The target is a HicB-like antitoxin domain-containing protein from Bacillota.

Target sequence: MKKDCYVYPAIFTYEDDGISVEFPDLPGCLTCADTTEEAIKMAKEALGLHLYGIEEENETLPVASNIRDLSLEKNQIPILIDIEF

Starting antibody Fv, with heavy (HC) and light (LC) chains each numbered sequentially: VH: QVQLQESGPGLVKPSQTLSLTCSFSGFSLDTSRVGVGWIRQPSGKGLEWLAHIWSNNYKSYNPSLKSRLTISKDTSKNQVSLKITSVTAADTAVYFCAHLVDSRGSKTYWGQGTLVTVSS VL: DIQMTQSTSSLSASVGDRVTITCRASQSINKLLNWYQQKPGKAVKLLIYKASYLQSGVPSRFSGSGSGTDYTLTISSLQQEDFATYFCQQSFYSRLTFGQGTKLEIK

This is the structural model for those sequences.
Amino acid sequence: MKKDCYVYPAIFTYEDDGISVEFPDLPGCLTCADTTEEAIKMAKEALGLHLYGIEEENETLPVASNIRDLSLEKNQIPILIDIEF
Amino acid sequence: QVQLQESGPGLVKPSQTLSLTCSFSGFSLDTSRVGVGWIRQPSGKGLEWLAHIWSNNYKSYNPSLKSRLTISKDTSKNQVSLKITSVTAADTAVYFCAHLVDSRGSKTYWGQGTLVTVSS
Amino acid sequence: DIQMTQSTSSLSASVGDRVTITCRASQSINKLLNWYQQKPGKAVKLLIYKASYLQSGVPSRFSGSGSGTDYTLTISSLQQEDFATYFCQQSFYSRLTFGQGTKLEIK
Repeated sequence: MKKDCYVYPAIFTYEDDGISVEFPDLPGCLTCADTTEEAIKMAKEALGLHLYGIEEENETLPVASNIRDLSLEKNQIPILIDIEF
Repeated sequence: QVQLQESGPGLVKPSQTLSLTCSFSGFSLDTSRVGVGWIRQPSGKGLEWLAHIWSNNYKSYNPSLKSRLTISKDTSKNQVSLKITSVTAADTAVYFCAHLVDSRGSKTYWGQGTLVTVSS
Repeated sequence: DIQMTQSTSSLSASVGDRVTITCRASQSINKLLNWYQQKPGKAVKLLIYKASYLQSGVPSRFSGSGSGTDYTLTISSLQQEDFATYFCQQSFYSRLTFGQGTKLEIK
């Protein structure tokens, strides 16, 4: 790992069946939870696994989007997710 | 009303390129959290995911087939295309396209499938 | 990639039976798992998403459960129309993978 700290914006979608989490810059980096606190914890785990997989394949990590540039629906909240290796 | 319809050649000779088109309605690939994928099923066998294209043009391919696959979209025509090069009898299958509501994969909508036979 | 394993390829049962079909992931998929039903020559039908949520229009005799790597689909009282092949699929990673399927047959 060339860098020990990574930050990406996540989109939390609040629906009747729980909270879904996705990363705009990392398609397929997904998780879900029943509470916001749990969703944050799961988002960190999903982000870590996904970034590890990209680096294991010697691919370039995507550039994180600016959180202020995200297009959001009424039931969505953007949250910055950080991880440290 | 989300609807997807596959179209393809029905019969393809070995070594040729198989081209498939998914025409859809009820959604647009202009939004950032939706995608369309291709899945195939050989007769009497399981489902095999082939490729996926997202509205932001991110593409994922089945690693065992990646060298032969090309997925693309034409958002103005509401179409997604898949090409499979150098086909053999092993590529004979029913081919499905499927819409994901978002990158979360929580709901899916499938077409009815189209049979493609690879035969001399 | 995440391998999905359905250890039972074929299962025999009678109308009225309670049936359980299992699916195991090669790593934790955090409940991002779908169950599908397919009858011969027919389209694939979504039954369960996110491990336990019933798709609209699916009878309540279907239920799903599980977490981590181990997931189950349960049919509480088998009906004639339920004889089909059932597939699990993970949606945790963008390279989607399916279980090999479990064919539910008449005893």

All structures and binding effects described here come from computation, not from experiment.

What happens with LC Phe92Leu, in CDR-L3? The starting design cannot be placed reliably on the target, so the phenylalanine's contacts are unknown.

Result: The mutation is predicted to impair binding, and the start remains the working design. The mutant's placement is also uncertain. Leucine keeps the hydrophobic character but loses the ring, so size or shape may matter here.

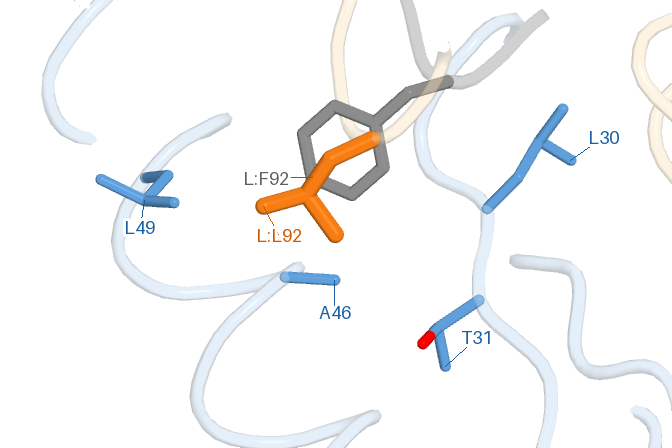
LC Phe92Leu, with the old side chain gray, the new one orange, and target Leu30, Thr31, Ala46 and Leu49 blue. The close-ups each come from a single predicted structure, whose polar contacts are dashed; the text goes by what most predictions agree on, which may be fewer bonds.

How does HC Arg33Glu fare, reversing the charge of a CDR-H1 residue whose partners are undefined?

Result: The calculation disfavors it. No dependable structure emerges, although an added negative charge plausibly suits this acidic target poorly.

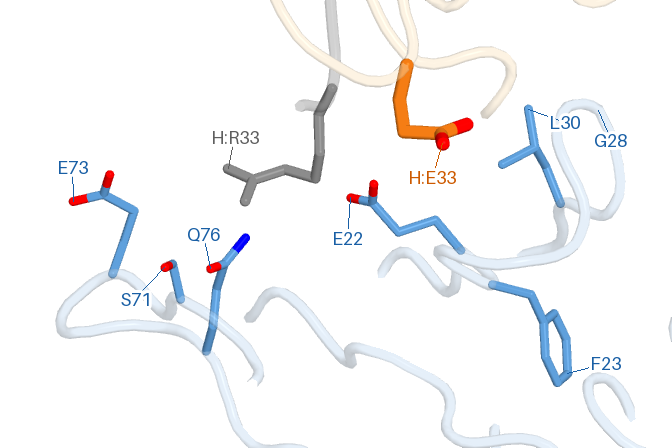
HC Arg33Glu with target residues including Glu22, Phe23, Gly28 and Leu30.

What if HC Arg33Leu is paired with LC Phe92Tyr, again with no established contacts for either original residue?

Result: This pair is predicted to impair binding and is dropped. The complex stays unresolved, and the lost charge cannot be separated from the added hydroxyl.

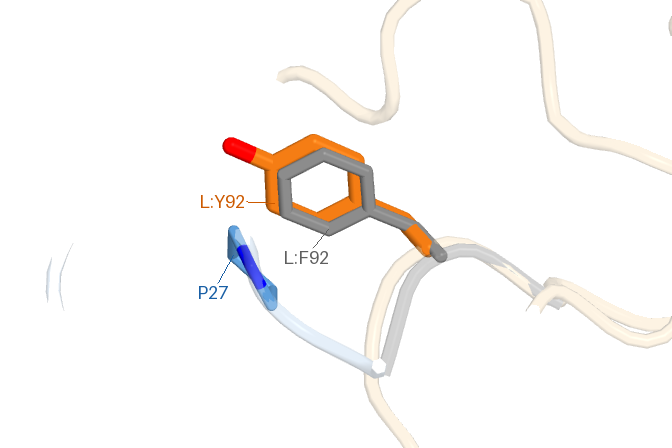
LC Phe92Tyr near target Pro27, with the old binder laid onto the new pose.

What does LC Asn30Gly do in CDR-L1, where the asparagine's contacts are unknown?

Result: It is predicted to improve binding, and this mutant becomes the working design. The antibody now has a credible placement, with LC Gly30 lightly brushing target Thr31, Cys32 and Met42. Removing the side chain probably lets the loop approach more closely or adopt a backbone shape that suits glycine.

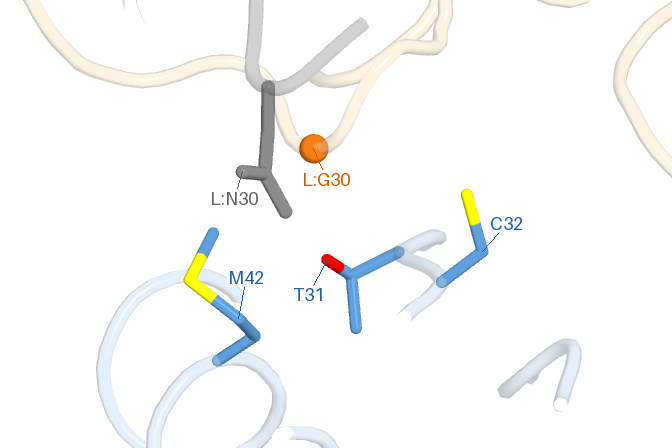
LC Asn30Gly beside target Thr31, Cys32 and Met42.

LC Leu32, in the same loop, rests against target Leu30, Thr31 and Cys32. What follows from LC Leu32Glu?

Result: The mutant is strongly disfavored by the calculation and can no longer be placed reliably. A carboxylate is costly to remove from water, and this largely nonpolar patch probably offers little in return.

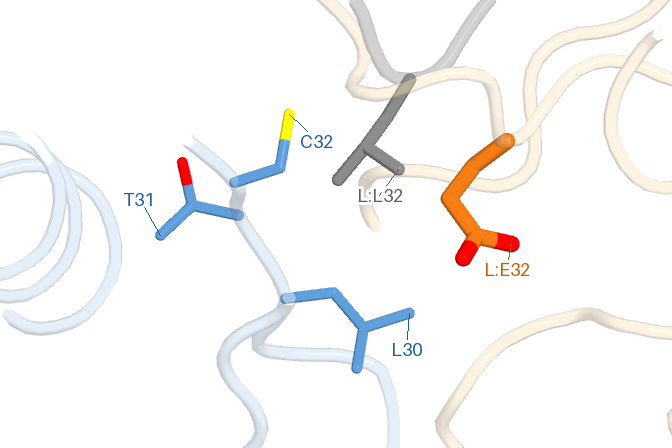
LC Leu32Glu with target Leu30, Thr31 and Cys32.

In CDR-L3, LC Ser94 lies against target Gly28. How does LC Ser94Asn compare?

Result: Predicted binding is about the same, so serine stays. Asparagine keeps the contact and also reaches target His50. Elsewhere, hydrogen bonds form from HC Ser103 to target Glu22 and from LC Tyr53 to the target Asp17 backbone, while HC Asp102 loses target Pro27, Gly28 and Leu30. These gains and losses may cancel.

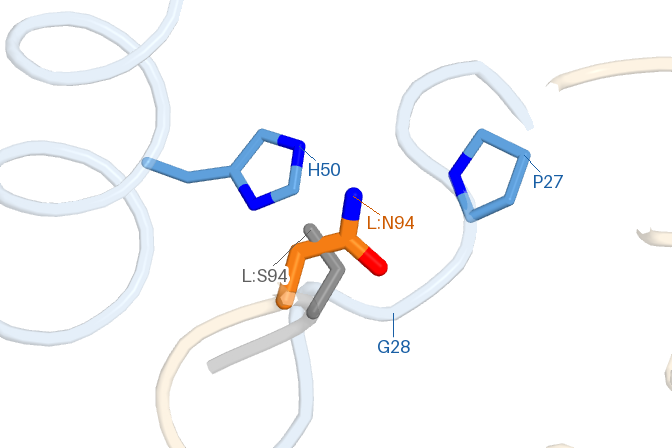
LC Ser94Asn with target Pro27, Gly28 and His50.

LC Gly30 makes only glancing contact with target Thr31, Cys32 and Met42. What is the effect of LC Gly30Val?

Result: Valine is predicted to impair binding severely, and the placement becomes uncertain. Since glycine outranks both asparagine and valine, the position probably has little room for a side chain or needs glycine's backbone freedom.

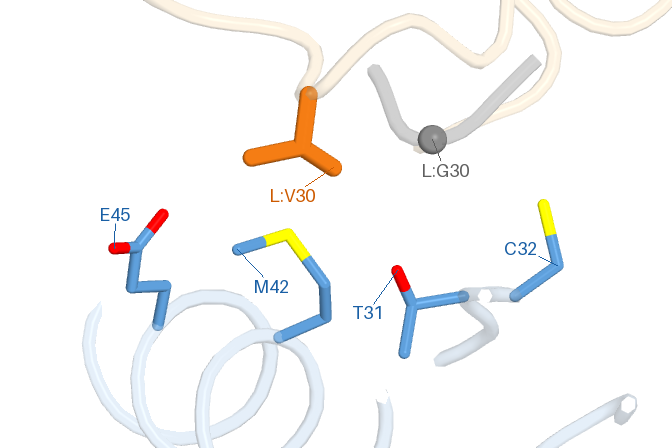
LC Gly30Val with target Thr31, Cys32, Met42 and Glu45.

LC Tyr93, in CDR-L3, leans on Leu49 and His50 of a target helix. What happens with LC Tyr93Gln?

Result: The calculation strongly disfavors it and yields no trustworthy complex. A flexible polar amide is probably a poor substitute for a broad ring against this helix.

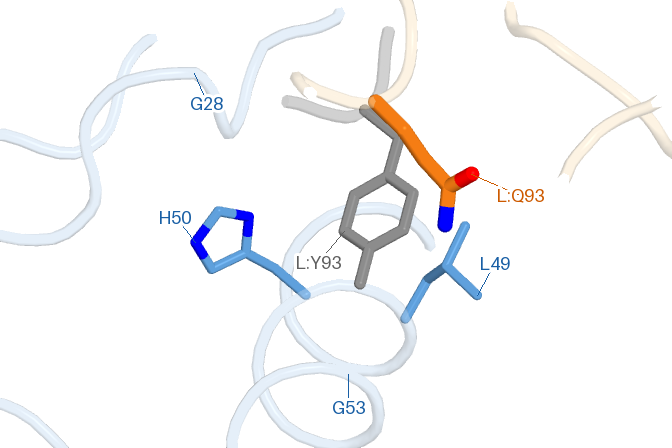
LC Tyr93Gln with target Gly28, Leu49, His50 and Gly53.

HC Arg33 lies against target Glu22 and forms a salt bridge with it, while LC Tyr93 meets target Leu49 and His50. How do HC Arg33Asn and LC Tyr93Met fare together?

Result: They are predicted to impair binding, and the new contacts cannot be assigned. Asparagine cannot form a salt bridge and methionine has no ring, so either mutation, or both, could be responsible.

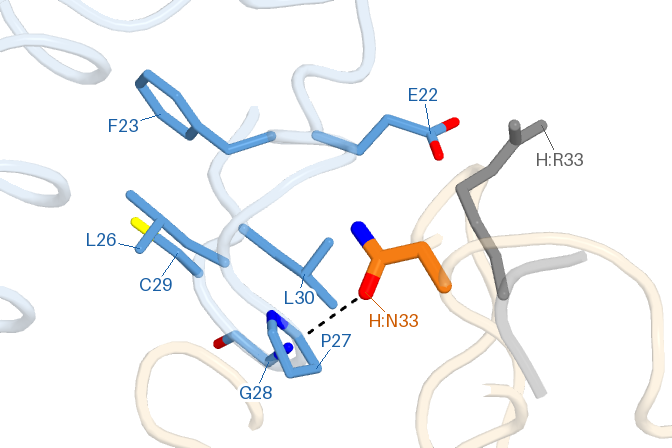
HC Arg33Asn with target residues including Glu22, Phe23 and Pro27.

What about LC Tyr93Phe, which removes the hydroxyl from the residue touching target Leu49 and His50?

Result: The calculation finds little difference, and the working design keeps tyrosine. Phenylalanine preserves both contacts. Read alongside the glutamine and methionine mutants, this suggests that the ring matters and the hydroxyl is dispensable.

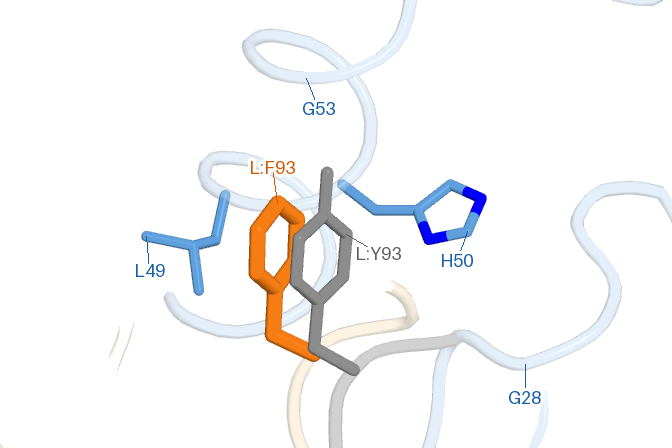
LC Tyr93Phe with target Gly28, Leu49, His50 and Gly53.

HC Ser60, in CDR-H2, has no consistent target contact, while LC Tyr53, in CDR-L2, touches and hydrogen-bonds to target Asp17. What comes of combining HC Ser60Phe with LC Tyr53Arg?

Result: The pair is predicted to improve binding greatly, and both mutations enter the working design. HC Phe60 settles against Ile54 and Glu57 of the target helix, and LC Arg53 forms salt bridges with target Glu15 and Asp17. HC Tyr58 also gains target Thr60 and Pro62, and HC Asn56 gains target Pro27. Losses include the HC Lys66 salt bridge to target Glu59 and the LC Tyr93 contact with target His50. Covering nonpolar surface and complementing an acidic patch may both help, but neither mutation is tested alone.

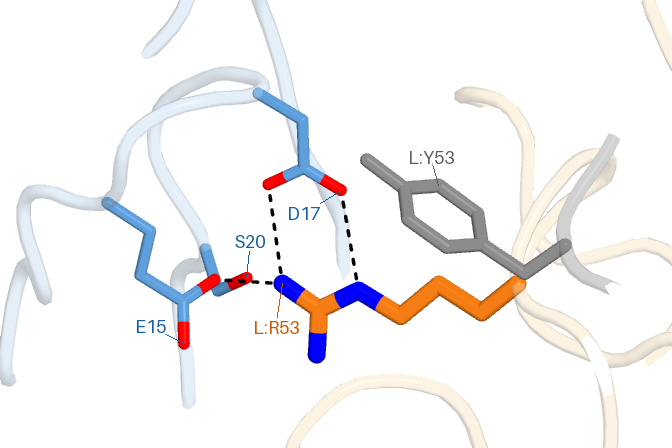
LC Tyr53Arg with target Glu15, Asp17 and Ser20.

HC Asn56, in CDR-H2, sits against Pro27 in a target loop. What does HC Asn56Gln, one methylene longer, do?

Result: It is strongly disfavored by the calculation. Glutamine still touches target Pro27, and contacts even appear elsewhere, including a hydrogen bond from HC Arg33 to the target Pro24 backbone. The contacts do not explain this outcome.

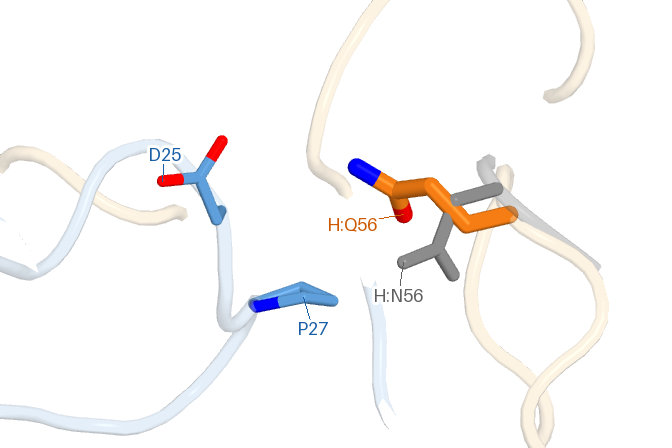
HC Asn56Gln with target Asp25 and Pro27.

HC Asp102, in CDR-H3, hydrogen-bonds to the target Gly28 backbone and touches target Leu30, while LC Ser94 now grazes target His50 and Gly53. How does HC Asp102Ser with LC Ser94Gly fare?

Result: The combination is predicted to impair binding. HC Ser102 keeps the hydrogen bond and touches target Pro27 in place of Leu30, and LC Gly94 has no lasting contact. LC Arg95 gains a salt bridge to target Glu57, while HC Arg104 loses one to target Glu15. Reduced packing or a looser CDR-L3 might account for the cost, which cannot be assigned to either mutation.

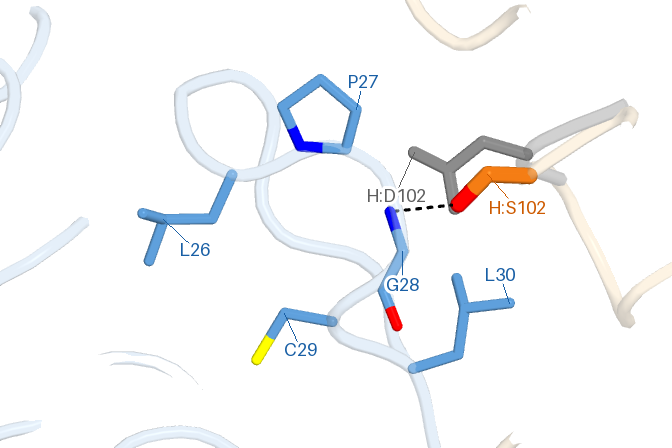
HC Asp102Ser with target residues Leu26 through Leu30.

LC Phe92 nestles among target Thr31, Met42, Glu45, Ala46 and Leu49, where a strand meets the helix. What happens with LC Phe92Arg?

Result: The calculation disfavors it heavily. Arginine forms a salt bridge with target Glu45, hydrogen-bonds to the Met42 backbone and touches Ala46, but gives up Thr31 and Leu49. These polar links apparently cannot replace a ring fitted into a mostly hydrophobic site. The earlier leucine mutant also suggests that hydrophobicity alone is not enough.

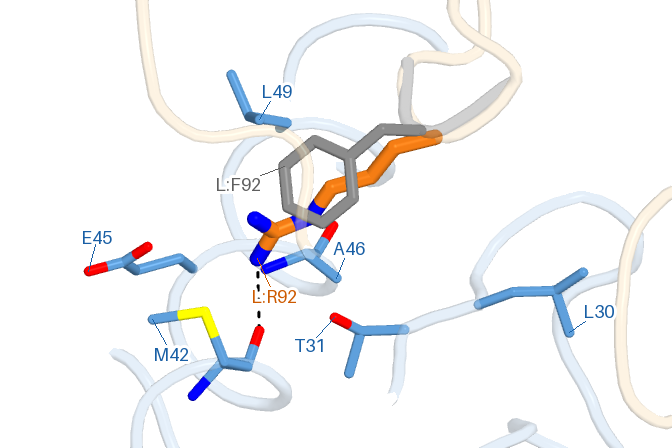
LC Phe92Arg with target Leu30, Thr31, Met42, Glu45, Ala46 and Leu49.

HC Lys107, in CDR-H3, makes no sustained contact with the target. What is the effect of HC Lys107Phe?

Result: The mutation is favored by the calculation and joins the working design. Phenylalanine makes no sustained contact either. Elsewhere, HC Arg33 gains packing and a backbone hydrogen bond at target Pro24, HC Asp102 comes close to the like-charged target Glu22, HC Asn56 loses target Pro27, and HC Arg104 loses its salt bridge to target Glu15. These mixed changes give no clear explanation, though an indirect effect on loop shape is possible.

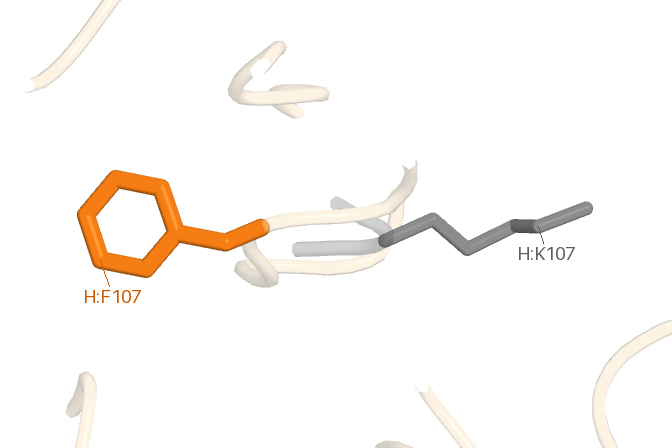
HC Lys107Phe, with the old binder laid onto the new pose and no target residue close enough to draw.

HC Phe60 covers target Ile54 and Glu57, and LC Leu32 meets target Leu30 and Thr31. What follows from HC Phe60Asn together with LC Leu32Gln?

Result: This mutant is predicted to impair binding sharply. HC Asn60 only skims target Glu57, whereas LC Gln32 keeps leucine's partners. The HC Lys66 salt bridge to target Glu57 and the LC Lys50 hydrogen bond to target Ser20 disappear, as does the like-charge approach at HC Asp102. Replacing hydrophobic side chains with amides is a likely cause, though each mutation's share is unknown.

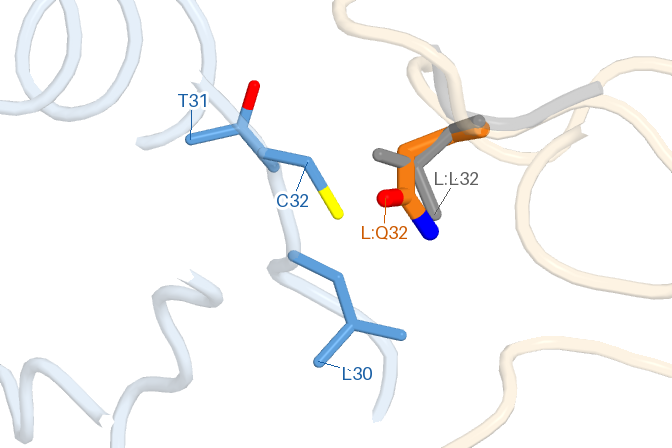
LC Leu32Gln with target Leu30, Thr31 and Cys32.

HC Asn57, in CDR-H2, just reaches target Glu59. How does HC Asn57Tyr compare?

Result: Predicted binding is essentially unchanged, and asparagine stays. Tyrosine finds no stable partner on the target, suggesting that this side chain contributes little to the interface.

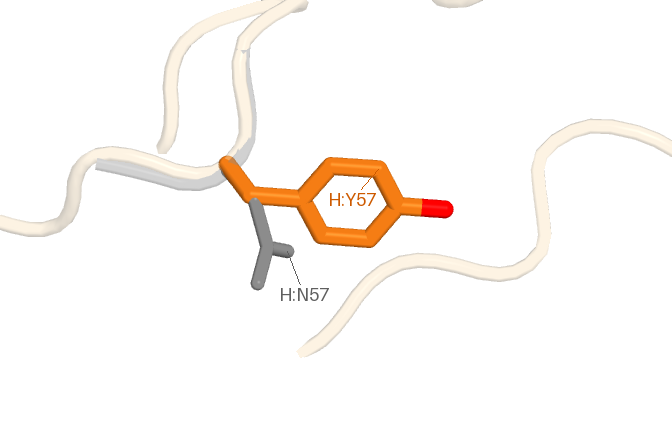
HC Asn57Tyr, with no target residue near enough to be shown.

LC Ser94 lightly touches target His50 and Gly53. What does LC Ser94Arg do?

Result: It is strongly disfavored by the calculation. Arginine presses against target Gly53 and forms a salt bridge with Glu57, so the contacts alone do not explain the loss. Because asparagine is tolerated in an earlier design, arginine may be too long, or its charge too costly to bury here.

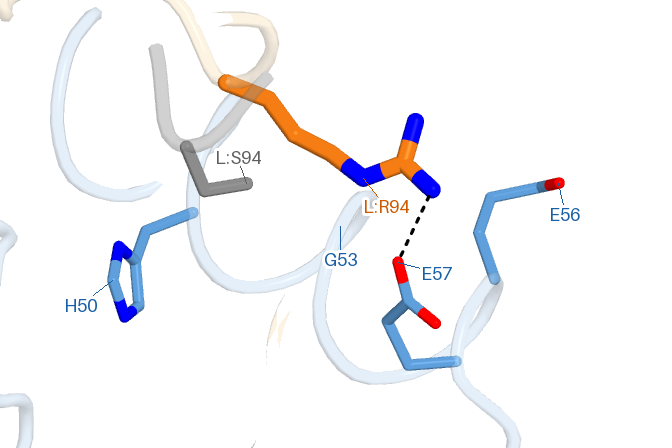
LC Ser94Arg with target His50, Gly53, Glu56 and Glu57.

The best design of the series carries HC Ser60Phe, HC Lys107Phe, LC Asn30Gly and LC Tyr53Arg. It is predicted to bind far better than the start, and its interface is modelled with confidence.

Final sequence: VH: QVQLQESGPGLVKPSQTLSLTCSFSGFSLDTSRVGVGWIRQPSGKGLEWLAHIWSNNYKFYNPSLKSRLTISKDTSKNQVSLKITSVTAADTAVYFCAHLVDSRGSFTYWGQGTLVTVSS VL: DIQMTQSTSSLSASVGDRVTITCRASQSIGKLLNWYQQKPGKAVKLLIYKASRLQSGVPSRFSGSGSGTDYTLTISSLQQEDFATYFCQQSFYSRLTFGQGTKLEIK

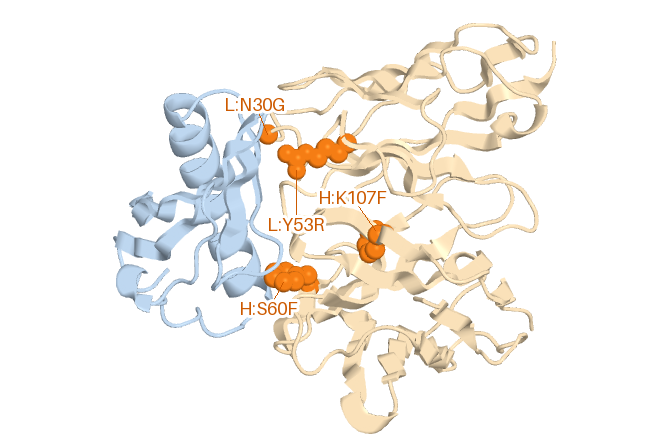
The whole final complex, with the target pale blue, the binder pale orange and the side chains that differ from the start as orange spheres.

Against this target, the predictions favor aromatic side chains along the helix: LC Phe92 among target Met42, Ala46 and Leu49, tyrosine or phenylalanine at LC 93 against target Leu49, and HC Phe60 against target Ile54, although HC 60 is only varied in pairs. Beside the target strand from Leu30 to Cys32, they favor a nonpolar LC Leu32 and glycine at LC 30, whose backbone hydrogen-bonds to that of target Cys32 in the final model. HC Trp54 and HC Tyr58, neither of them varied, add aromatic contacts at target Pro27 and Pro62, respectively. HC Phe107 is favored without any steady contact.

Around these contacts, the favored design meets target acids with basic residues: LC Arg53 pairs with Glu15 and Asp17, LC Lys31 with Asp34, LC Arg95 with Glu56, and HC Lys66 with Glu57. HC Arg33 hydrogen-bonds to the target backbone at Phe23 and Pro24.

The predictions argue against a side chain at LC 30, glutamate at LC 32 or HC 33, loss of the ring at LC 92 or LC 93, and glutamine at HC 56. Positive charge is not favored everywhere on this acidic target: arginine at LC 92 or LC 94 gains a salt bridge yet is predicted to impair binding greatly.